# Design review: a minibinder against an Actinomycetota ferritin-like protein

Target, a ferritin-like domain-containing protein from Actinomycetota (possibly a single domain of it): MSEINFYTAGASLASKTSLGVAELEIIYQLECSGEVFYNLLADRVGNADAAALLRKNAIEEKGHARRVARAIEIKLGHEWTPTPDLEKILDIPLPDTVDAAMFLAVVQGEINGDAGYQMWADAESNEEVARLLRLNGREETIHAGRAQQVADILAR

Starting design, a 63-residue minibinder: PLTPAEKAARMAEFRRKNPQLAMAHDQLSRQKREHGAAAMSPGERRRLRVINRSIDEFEASLN

Folding the sequences together gives this model.
């Protein structure tokens, strides 16, 4: 049985076209961990311009988590507070040095993330939940663009 | 020559050390298998090519 970490925590979502509260809670934890992910990459990238791009992605991940939390509240019909387990940062294994190929993998992951959010939003009957999911998705594509810029910087 | 078990162990080590590349490789390989290379964007094809090169470089570093 493999351990749950940042890369494996969303495995159950791959088969889901619609999201319940349990799925949104998984996404909440992933978005919280995403901020840490981008800051860890910024620490390792060894280039100030690339680091600045990655830290901008990191800051925006906090907004993703807030939109997911709001979506959860709408589905529940009342206020929601994450459990302590959902506030834990997932384990994020990274190599000591990062290179252009890794950031191209990040680009692909963000593009897939956008597609996932749009698919889940398409299945939502509540228009505000759909809007929140689409906003998160579109921002994943913006993050993919910055990850591509980082890859270009490192390839020079 | 490497046995199937040795090849699998080498790939498992690559995937442990390079989880983002492994995830992207799985995503792109599935897309190619399900929809064909012609349906992939130029960016997707380039990213798969670069990831495959990184796998090859990892294997070379073990020799």
């Amino acid at each position: 049985m493999s351990e749950i970490n940042f890369y494996t925590a969303g495995a159950s979502l791959a088969s889901k076209t619609s999201l319940g509260v349990a799925e949104l809670e998984i996404i909440y934890q992933l978005e919280c961990s995403g901020e840490v992910f981008y800051n860890l990459l910024a620490d390792r990238v060894g280039n100030a311009d690339a680091a600045a791009l990655l830290r901008k992605n990191a800051i925006e991940e906090k907004g993703h988590a807030r939109r997911v939390a709001r979506a959860i509240e709408i589905k529940l019909g009342h206020e929601w507070t994450p459990t302590p387990d959902l506030e834990k940062i997932l384990d994020i294994p990274l190599p000591d040095t990062v290179d252009a190929a890794m950031f191209l993998a990040v680009v692909q992951g963000e593009i897939n993330g956008d597609a996932g959010y749009q698919m889940w939003a398409d299945a939502e009957s509540n228009e505000e939940v759909a809007r929140l999911l689409r906003l998160n998705g579109r921002e994943e594509t913006i993050h993919a663009g910055r990850a591509q810029q980082v890859a270009d910087i490192l390839a020079r | 020559p490497l046995t199937p078990a040795e090849k699998a162990a080498r790939m498992a080590e690559f995937r442990r050390k390079n989880p983002q590349l492994a995830m992207a490789h799985d995503q792109l390989s599935r897309q190619k298998r399900e929809h064909g290379a012609a349906a992939m964007s130029p960016g997707e094809r380039r990213r798969l090519r670069v990831i495959n090169r990184s796998i090859d470089e990892f294997e070379a570093s073990l020799n």

The site centred on a helical stretch of the target from Ala101 to Asn112, with Tyr7, Phe37 and the loop around Pro95 nearby. The starting binder met it with helix 2, through residues from Pro19 to Leu28, and with helix 3, through Arg47 and Val50.

All structures and outcomes here were computed, with each change judged from a predicted complex rather than measured. Every trial was built on, and compared with, the best design so far, called the incumbent. Mutations always refer to the binder.

## The loop edge and the helical face

Trial 1, Lys17→Arg, was neither a gain nor a loss in predicted binding. At the end of helix 1, the lysine only grazed the target's Pro95, and the arginine did the same. The swap preserved the positive charge and found no new partner, so the starting design stayed.

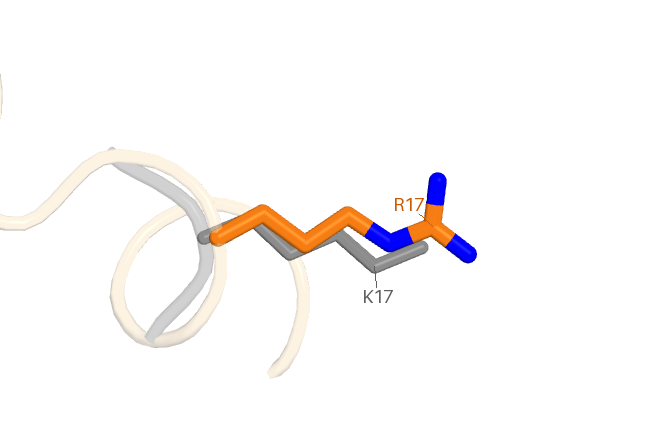
Lys17→Arg, with no target residue near enough to draw; close-ups show old side chains in gray, new ones in orange and target residues in blue. In every panel, a dashed line is a polar contact in that particular model; the discussion ignores those that don't recur across predictions.

In trial 2, carrying Gln27→Glu/Arg46→Glu/Arg47→Pro, the binder was severely impaired in predicted binding and could not be placed reliably. Gln27 had hydrogen-bonded to the target's Asn112, while Arg46 only brushed its Gln148. Arg47 had lain against the target's Leu104 and Val107 and hydrogen-bonded to its Gln108. Proline can supply neither that reach nor that bond, making it a likely culprit, although the trio also made the binder much more negative.

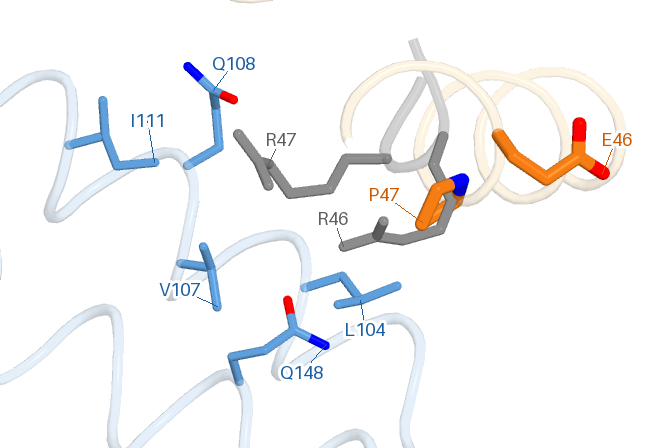
Arg47→Pro and Arg46→Glu, overlaid on the incumbent's pose, with target Leu104, Val107, Gln108, Ile111 and Gln148.

Following Ile51→Phe in trial 3, the binder was predicted to bind far more strongly. The isoleucine on helix 3 had made no consistent contact, whereas the phenylalanine rested on the target's Leu104 and Ala105. The larger ring probably bridged a gap and covered hydrophobic surface that isoleucine could not reach. Binder Gln20 lost its contact with target Met102, and binder Gln27 stopped packing against target Asn112 while keeping its hydrogen bond. This variant became the incumbent.

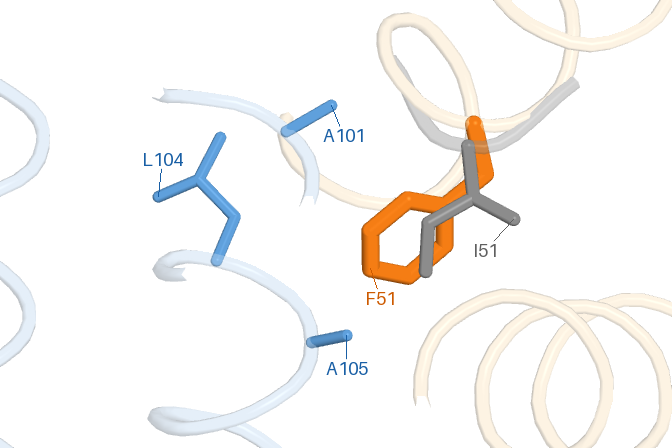
Ile51→Phe with target Ala101, Leu104 and Ala105.

For trial 4, Lys17→Arg/Pro19→Ala/His35→Gly, the calculation suggested much poorer binding, with no dependable docking arrangement. Lys17 had skimmed the target's Leu94 and Pro95, Pro19 had leaned on its Tyr7, and His35 had no regular partner. Glycine within helix 2 and the loss of proline at its start could both have loosened the binder, but their effects were not separated.

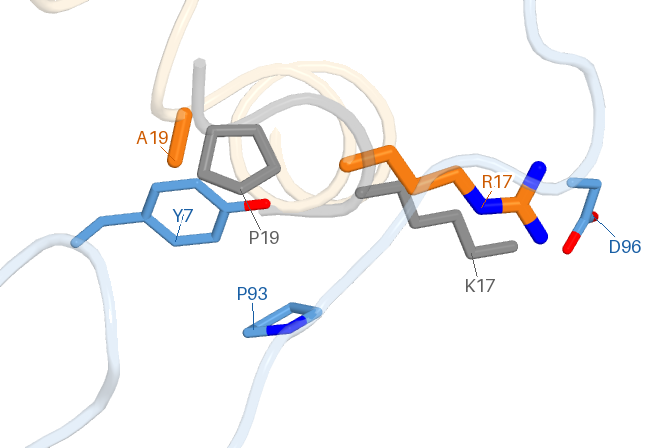
Lys17→Arg and Pro19→Ala, overlaid on the incumbent's pose, with target Tyr7, Pro93 and Asp96.

## The Tyr7 patch and the rim of the site

Trial 5, Gln20→Met, left predicted binding about level with the incumbent. The glutamine on helix 2 had touched the target's Tyr7, and methionine extended that contact to Ala105 and Val106. A flexible, nonpolar side chain suits such neighbours, yet the wider contact brought no clear benefit and was not kept.

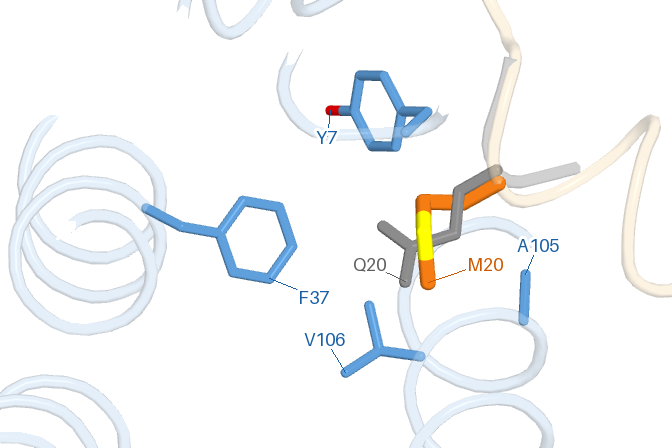
Gln20→Met with target Tyr7, Phe37, Ala105 and Val106.

With Lys17→Arg/Pro19→Ala/Gln20→Met in trial 6, the binder was greatly impaired in modelled binding. It also docked differently. Position 17 left the target's Leu94 and Pro95 for a backbone hydrogen bond with Asn112, and position 19 moved from target Tyr7 to Ala105 and Gln108. Met20 retained target Tyr7 and added Phe37, Ala105 and Val106. These contacts belonged to a less favourable arrangement, although two of the mutations had each been tolerated alone.

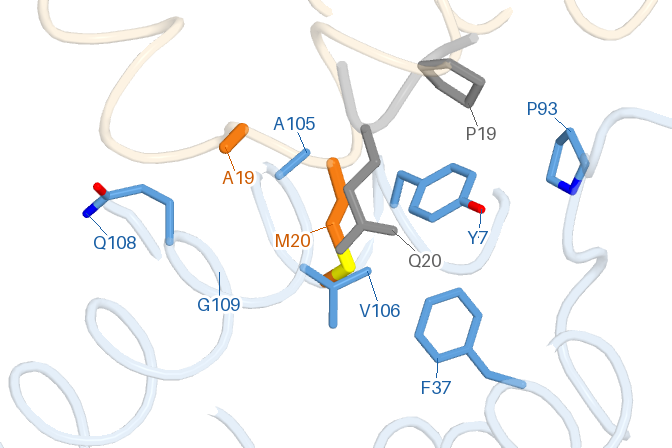
Gln20→Met and Pro19→Ala with target residues including Tyr7, Phe37, Ala105, Val106 and Gln108.

After Ser54→Ala in trial 7, the binder was expected to bind about as strongly as before. The serine on helix 3 had been at the very edge of the target's Ala101, and alanine made no lasting contact. The hydroxyl appeared dispensable, and the incumbent stood.

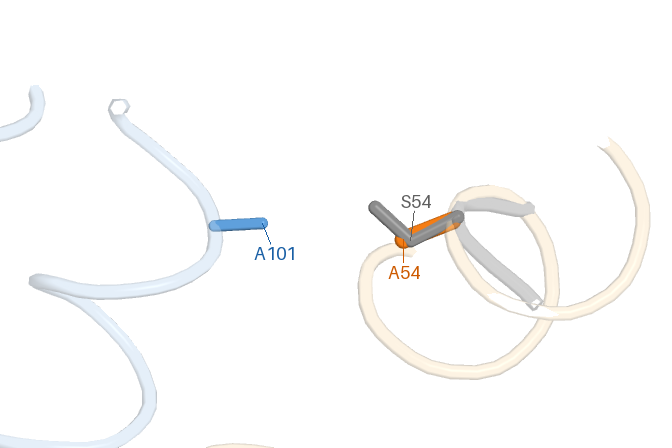
Ser54→Ala with target Ala101.

In trial 8, modelling Asn18→Tyr/Gln20→Met/Gln27→His suggested essentially unchanged binding. In the loop before helix 2, Tyr18 settled against the target's Pro95, which asparagine had only grazed. Met20 spread from target Tyr7 to Phe37, Met102 and Val106. His27 preserved the hydrogen bond to target Asn112 and also lay against it, consistent with histidine standing in for glutamine as a polar partner. The contacts did not explain why this fuller interface gained nothing, and the set was dropped.

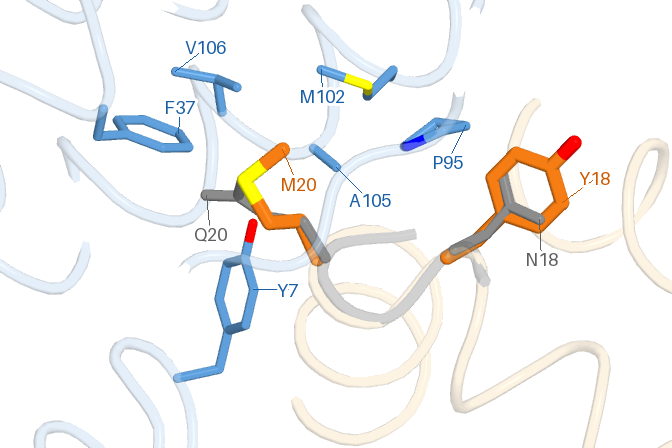
Gln20→Met and Asn18→Tyr with target residues including Tyr7, Phe37, Pro95, Met102 and Val106.

Trial 9, Gln20→Phe, was a large step backward in predicted binding. The ring kept glutamine's contact with the target's Tyr7 and added Phe37 and Val106, much as methionine had. Contacts alone therefore did not account for the loss. One possibility is that a rigid, bulky ring fitted poorly where flexible side chains could adjust.

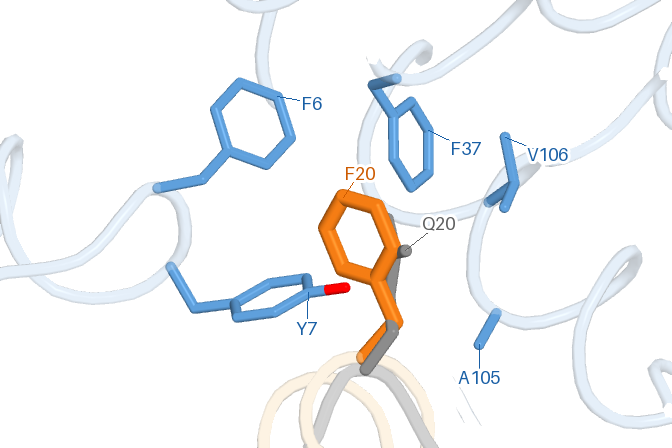
Gln20→Phe with target Phe6, Tyr7, Phe37, Ala105 and Val106.

## Helix 3 and the turn into helix 2

Carrying Glu44→Tyr in trial 10, the binder fell far behind the incumbent in predicted binding, and its position on the target became uncertain. The glutamate on helix 3 had only glanced against the target's Gln108, too little to explain the result. Its charge may have mattered within the arginine-rich helix, or tyrosine may have been too bulky there.

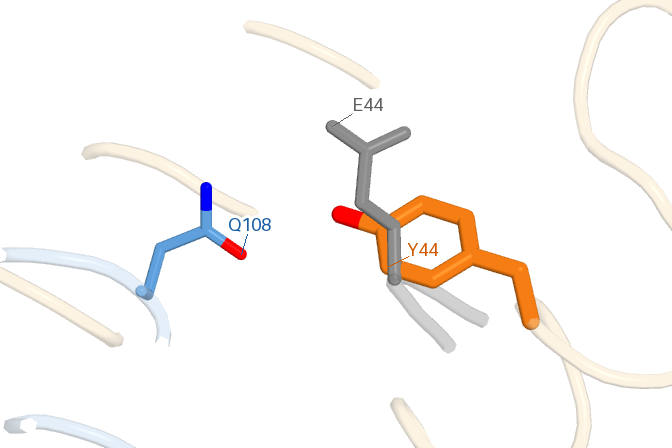
Glu44→Tyr, overlaid on the incumbent's pose, with target Gln108.

Following Lys17→Ala/Gln27→Tyr/Phe51→Asn in trial 11, the binder was predicted to bind much more weakly, with no trustworthy placement. The mutations replaced a light touch on the target's Leu94 and Pro95, the hydrogen-bond partner of its Asn112, and the ring covering its Leu104 and Ala105. Small, polar asparagine is a poor match for that last surface. Given trial 3, losing Phe51 probably contributed, though the other changes may have as well.

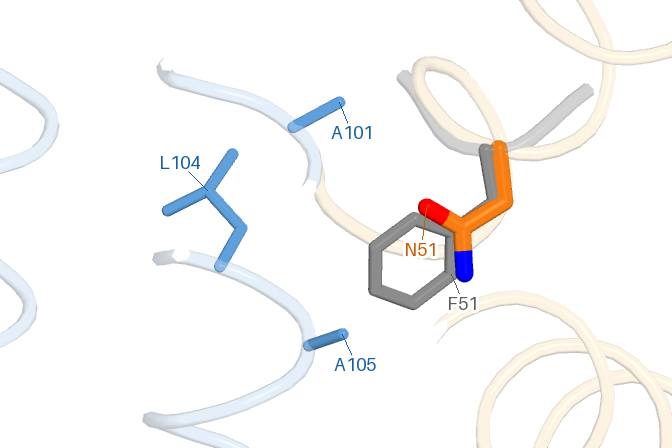
Phe51→Asn, overlaid on the incumbent's pose, with target Ala101, Leu104 and Ala105.

For trial 12, Pro19→Ser, the prediction pointed to far poorer binding and gave no settled complex. Proline had sat against the target's Tyr7 at the start of helix 2. Serine is more polar and more flexible, so it may have weakened both the nonpolar contact with that ring and the local backbone shape.

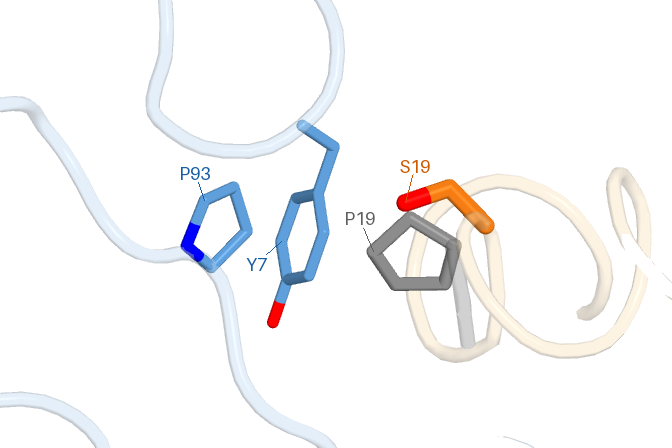
Pro19→Ser, overlaid on the incumbent's pose, with target Tyr7 and Pro93.

Trial 13, Pro19→Lys/Gln20→Leu/Leu28→Gln, was a major setback in computed binding, leaving the docking unresolved. Pro19 and Gln20 had both contacted the target's Tyr7, and Leu28 had lain against its Gln108. A charged side chain at 19 echoed the polar replacement in trial 12, but helix 2 changed at both ends of its contact surface, so no single mutation could be blamed.

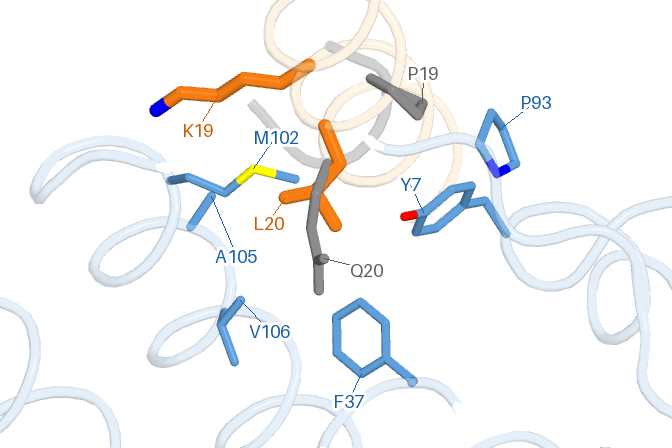
Gln20→Leu and Pro19→Lys with target residues including Tyr7, Phe37, Met102 and Val106.

With Arg47→Leu in trial 14, the binder was heavily impaired in predicted binding and had no well-defined place on the target. Arginine's aliphatic stem had run along the target's Leu104 and Val107, while the residue also hydrogen-bonded to Gln108. Leucine offers the hydrophobic character without the length or polar tip. Together with trial 2, this suggested that the position needed more than a nonpolar side chain.

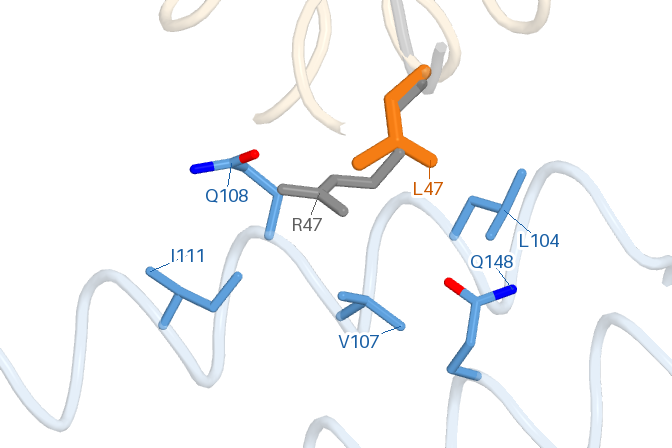
Arg47→Leu, overlaid on the incumbent's pose, with target Leu104, Val107, Gln108, Ile111 and Gln148.

After Asn18→Ser in trial 15, the binder was expected to bind far more weakly, and no convincing complex emerged. The asparagine's faint contact with the target's Pro95 did not explain this. Since tyrosine had been tolerated within trial 8, asparagine was not strictly required; serine may have been too small to support the turn.

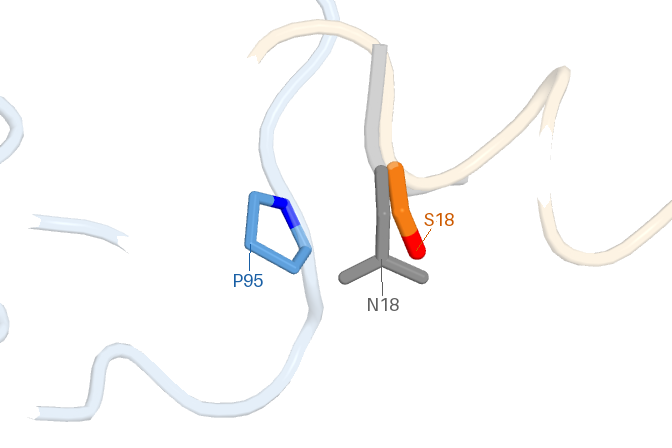
Asn18→Ser, overlaid on the incumbent's pose, with target Pro95.

## The Pro95 loop and flanking positions

In trial 16, modelling Lys17→Arg/Pro19→Ala/Glu57→Arg suggested better binding. Where lysine had skimmed the target's loop, Arg17 hydrogen-bonded to the Leu94 backbone, lay against Pro95 and formed a salt bridge with Asp96. A guanidinium group is well suited to engaging a backbone carbonyl and a carboxylate together. Ala19 kept the contact with target Tyr7, and binder Gln20 regained target Met102. Position 57 on helix 3 had no consistent contact before or after.

The same mutations at 17 and 19 had fared badly with different partners in trials 4 and 6. Arg57 may have helped indirectly, through charge or helix positioning, but the gain could be assigned only to the set. All three were carried into the new incumbent.

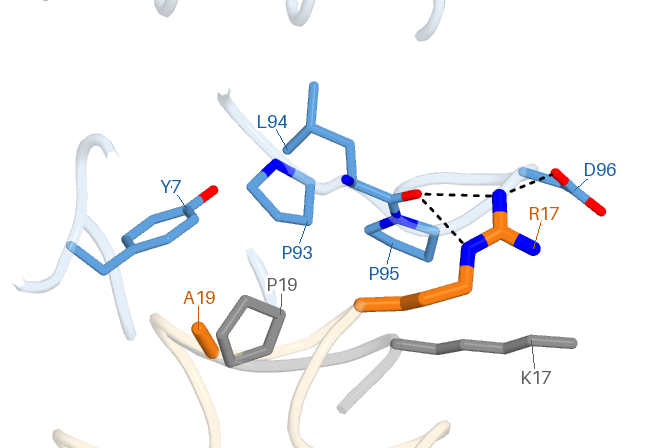
Lys17→Arg and Pro19→Ala with target Tyr7, Pro93, Leu94, Pro95 and Asp96.

Trial 17, Arg17→His, was a step backward in predicted binding. Histidine lost the hydrogen bond and salt bridge and merely brushed the target's Pro93, Leu94 and Pro95. Shorter and largely uncharged, it apparently could not engage the loop, which supported a real role for Arg17 in this background. Arginine stayed.

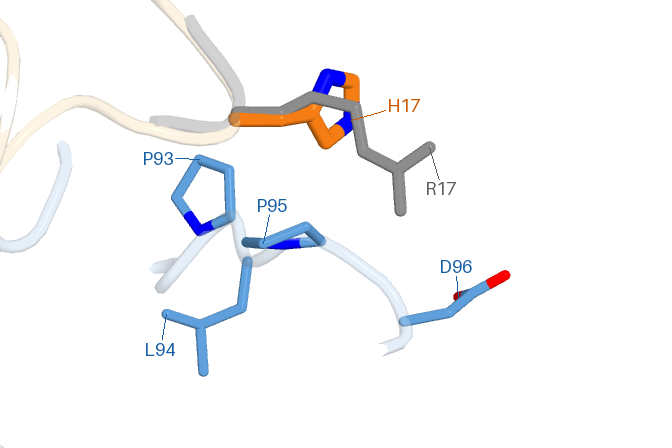
Arg17→His with target Pro93, Leu94, Pro95 and Asp96.

Carrying Gln20→Ala in trial 18, the binder was roughly unchanged in predicted binding. Glutamine had by then been touching the target's Tyr7, Met102, Ala105 and Val106, and alanine retained only Met102. As with methionine, changing the extent of contact here made little difference, suggesting that the position contributed less than its many neighbours implied. Gln20 was retained.

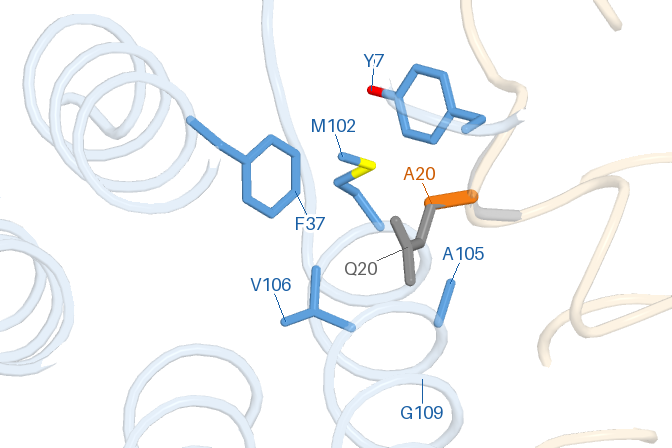
Gln20→Ala with target residues including Tyr7, Met102, Ala105 and Val106.

Following Arg46→Pro in trial 19, the binder was predicted to bind about as strongly as before. The arginine had only grazed the target's Leu104, and proline made no regular contact. Proline usually disturbs a helix, but this position near the start of helix 3 may have accommodated it. The incumbent was kept.

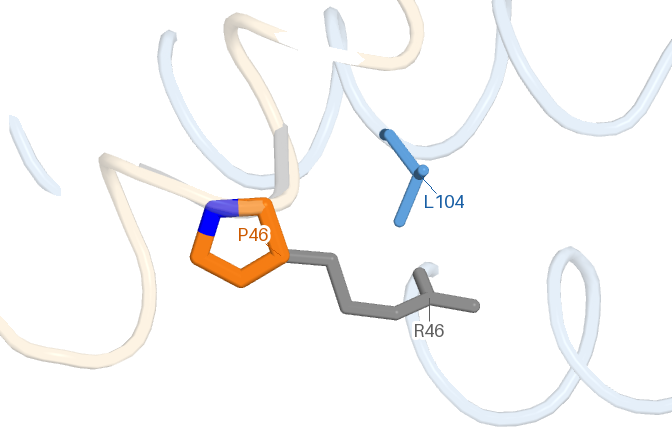
Arg46→Pro with target Leu104.

## What the target wants

The best design came from trial 16 and differed from the start by Lys17→Arg/Pro19→Ala/Ile51→Phe/Glu57→Arg. Its predicted binding was far better than the starting design's, and its interface was modelled with confidence.

Final design: PLTPAEKAARMAEFRRRNAQLAMAHDQLSRQKREHGAAAMSPGERRRLRVFNRSIDRFEASLN

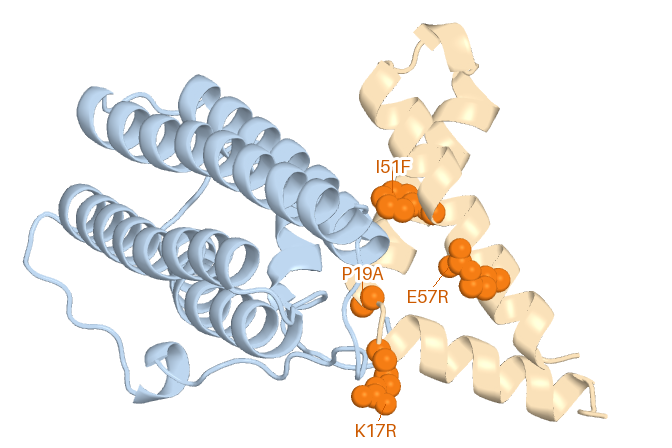
The final complex, with the target in pale blue, the binder in pale orange and side chains that differ from the start as orange spheres.

The predictions favoured a hydrophobic centre with polar anchors around it. On helix 3, the binder did best with an aromatic ring at 51 over the target's Leu104 and Ala105, beside Val50, and with arginine at 47 spanning the target's Leu104, Val107 and Gln108. On helix 2, Leu21, Ala24 and Leu28 covered the target's Ala105 and Gln108, and a polar side chain at 27 hydrogen-bonded to its Asn112, though none of these was varied alone.

At the target's Leu94–Asp96 loop, the predictions favoured arginine at binder position 17, in the company of Ala19 and Arg57. Against the target's Tyr7, they favoured a compact, nonpolar residue at 19, either proline or, in that same combination, alanine. Binder positions 20, 46 and 54 allowed some freedom.

They disfavoured leucine at 47, histidine at 17, phenylalanine at 20, tyrosine at 44 and serine at 18 or 19. Extra contacts alone did not reliably improve predicted binding, and changes around binder residues 17 to 20 were best judged in combination.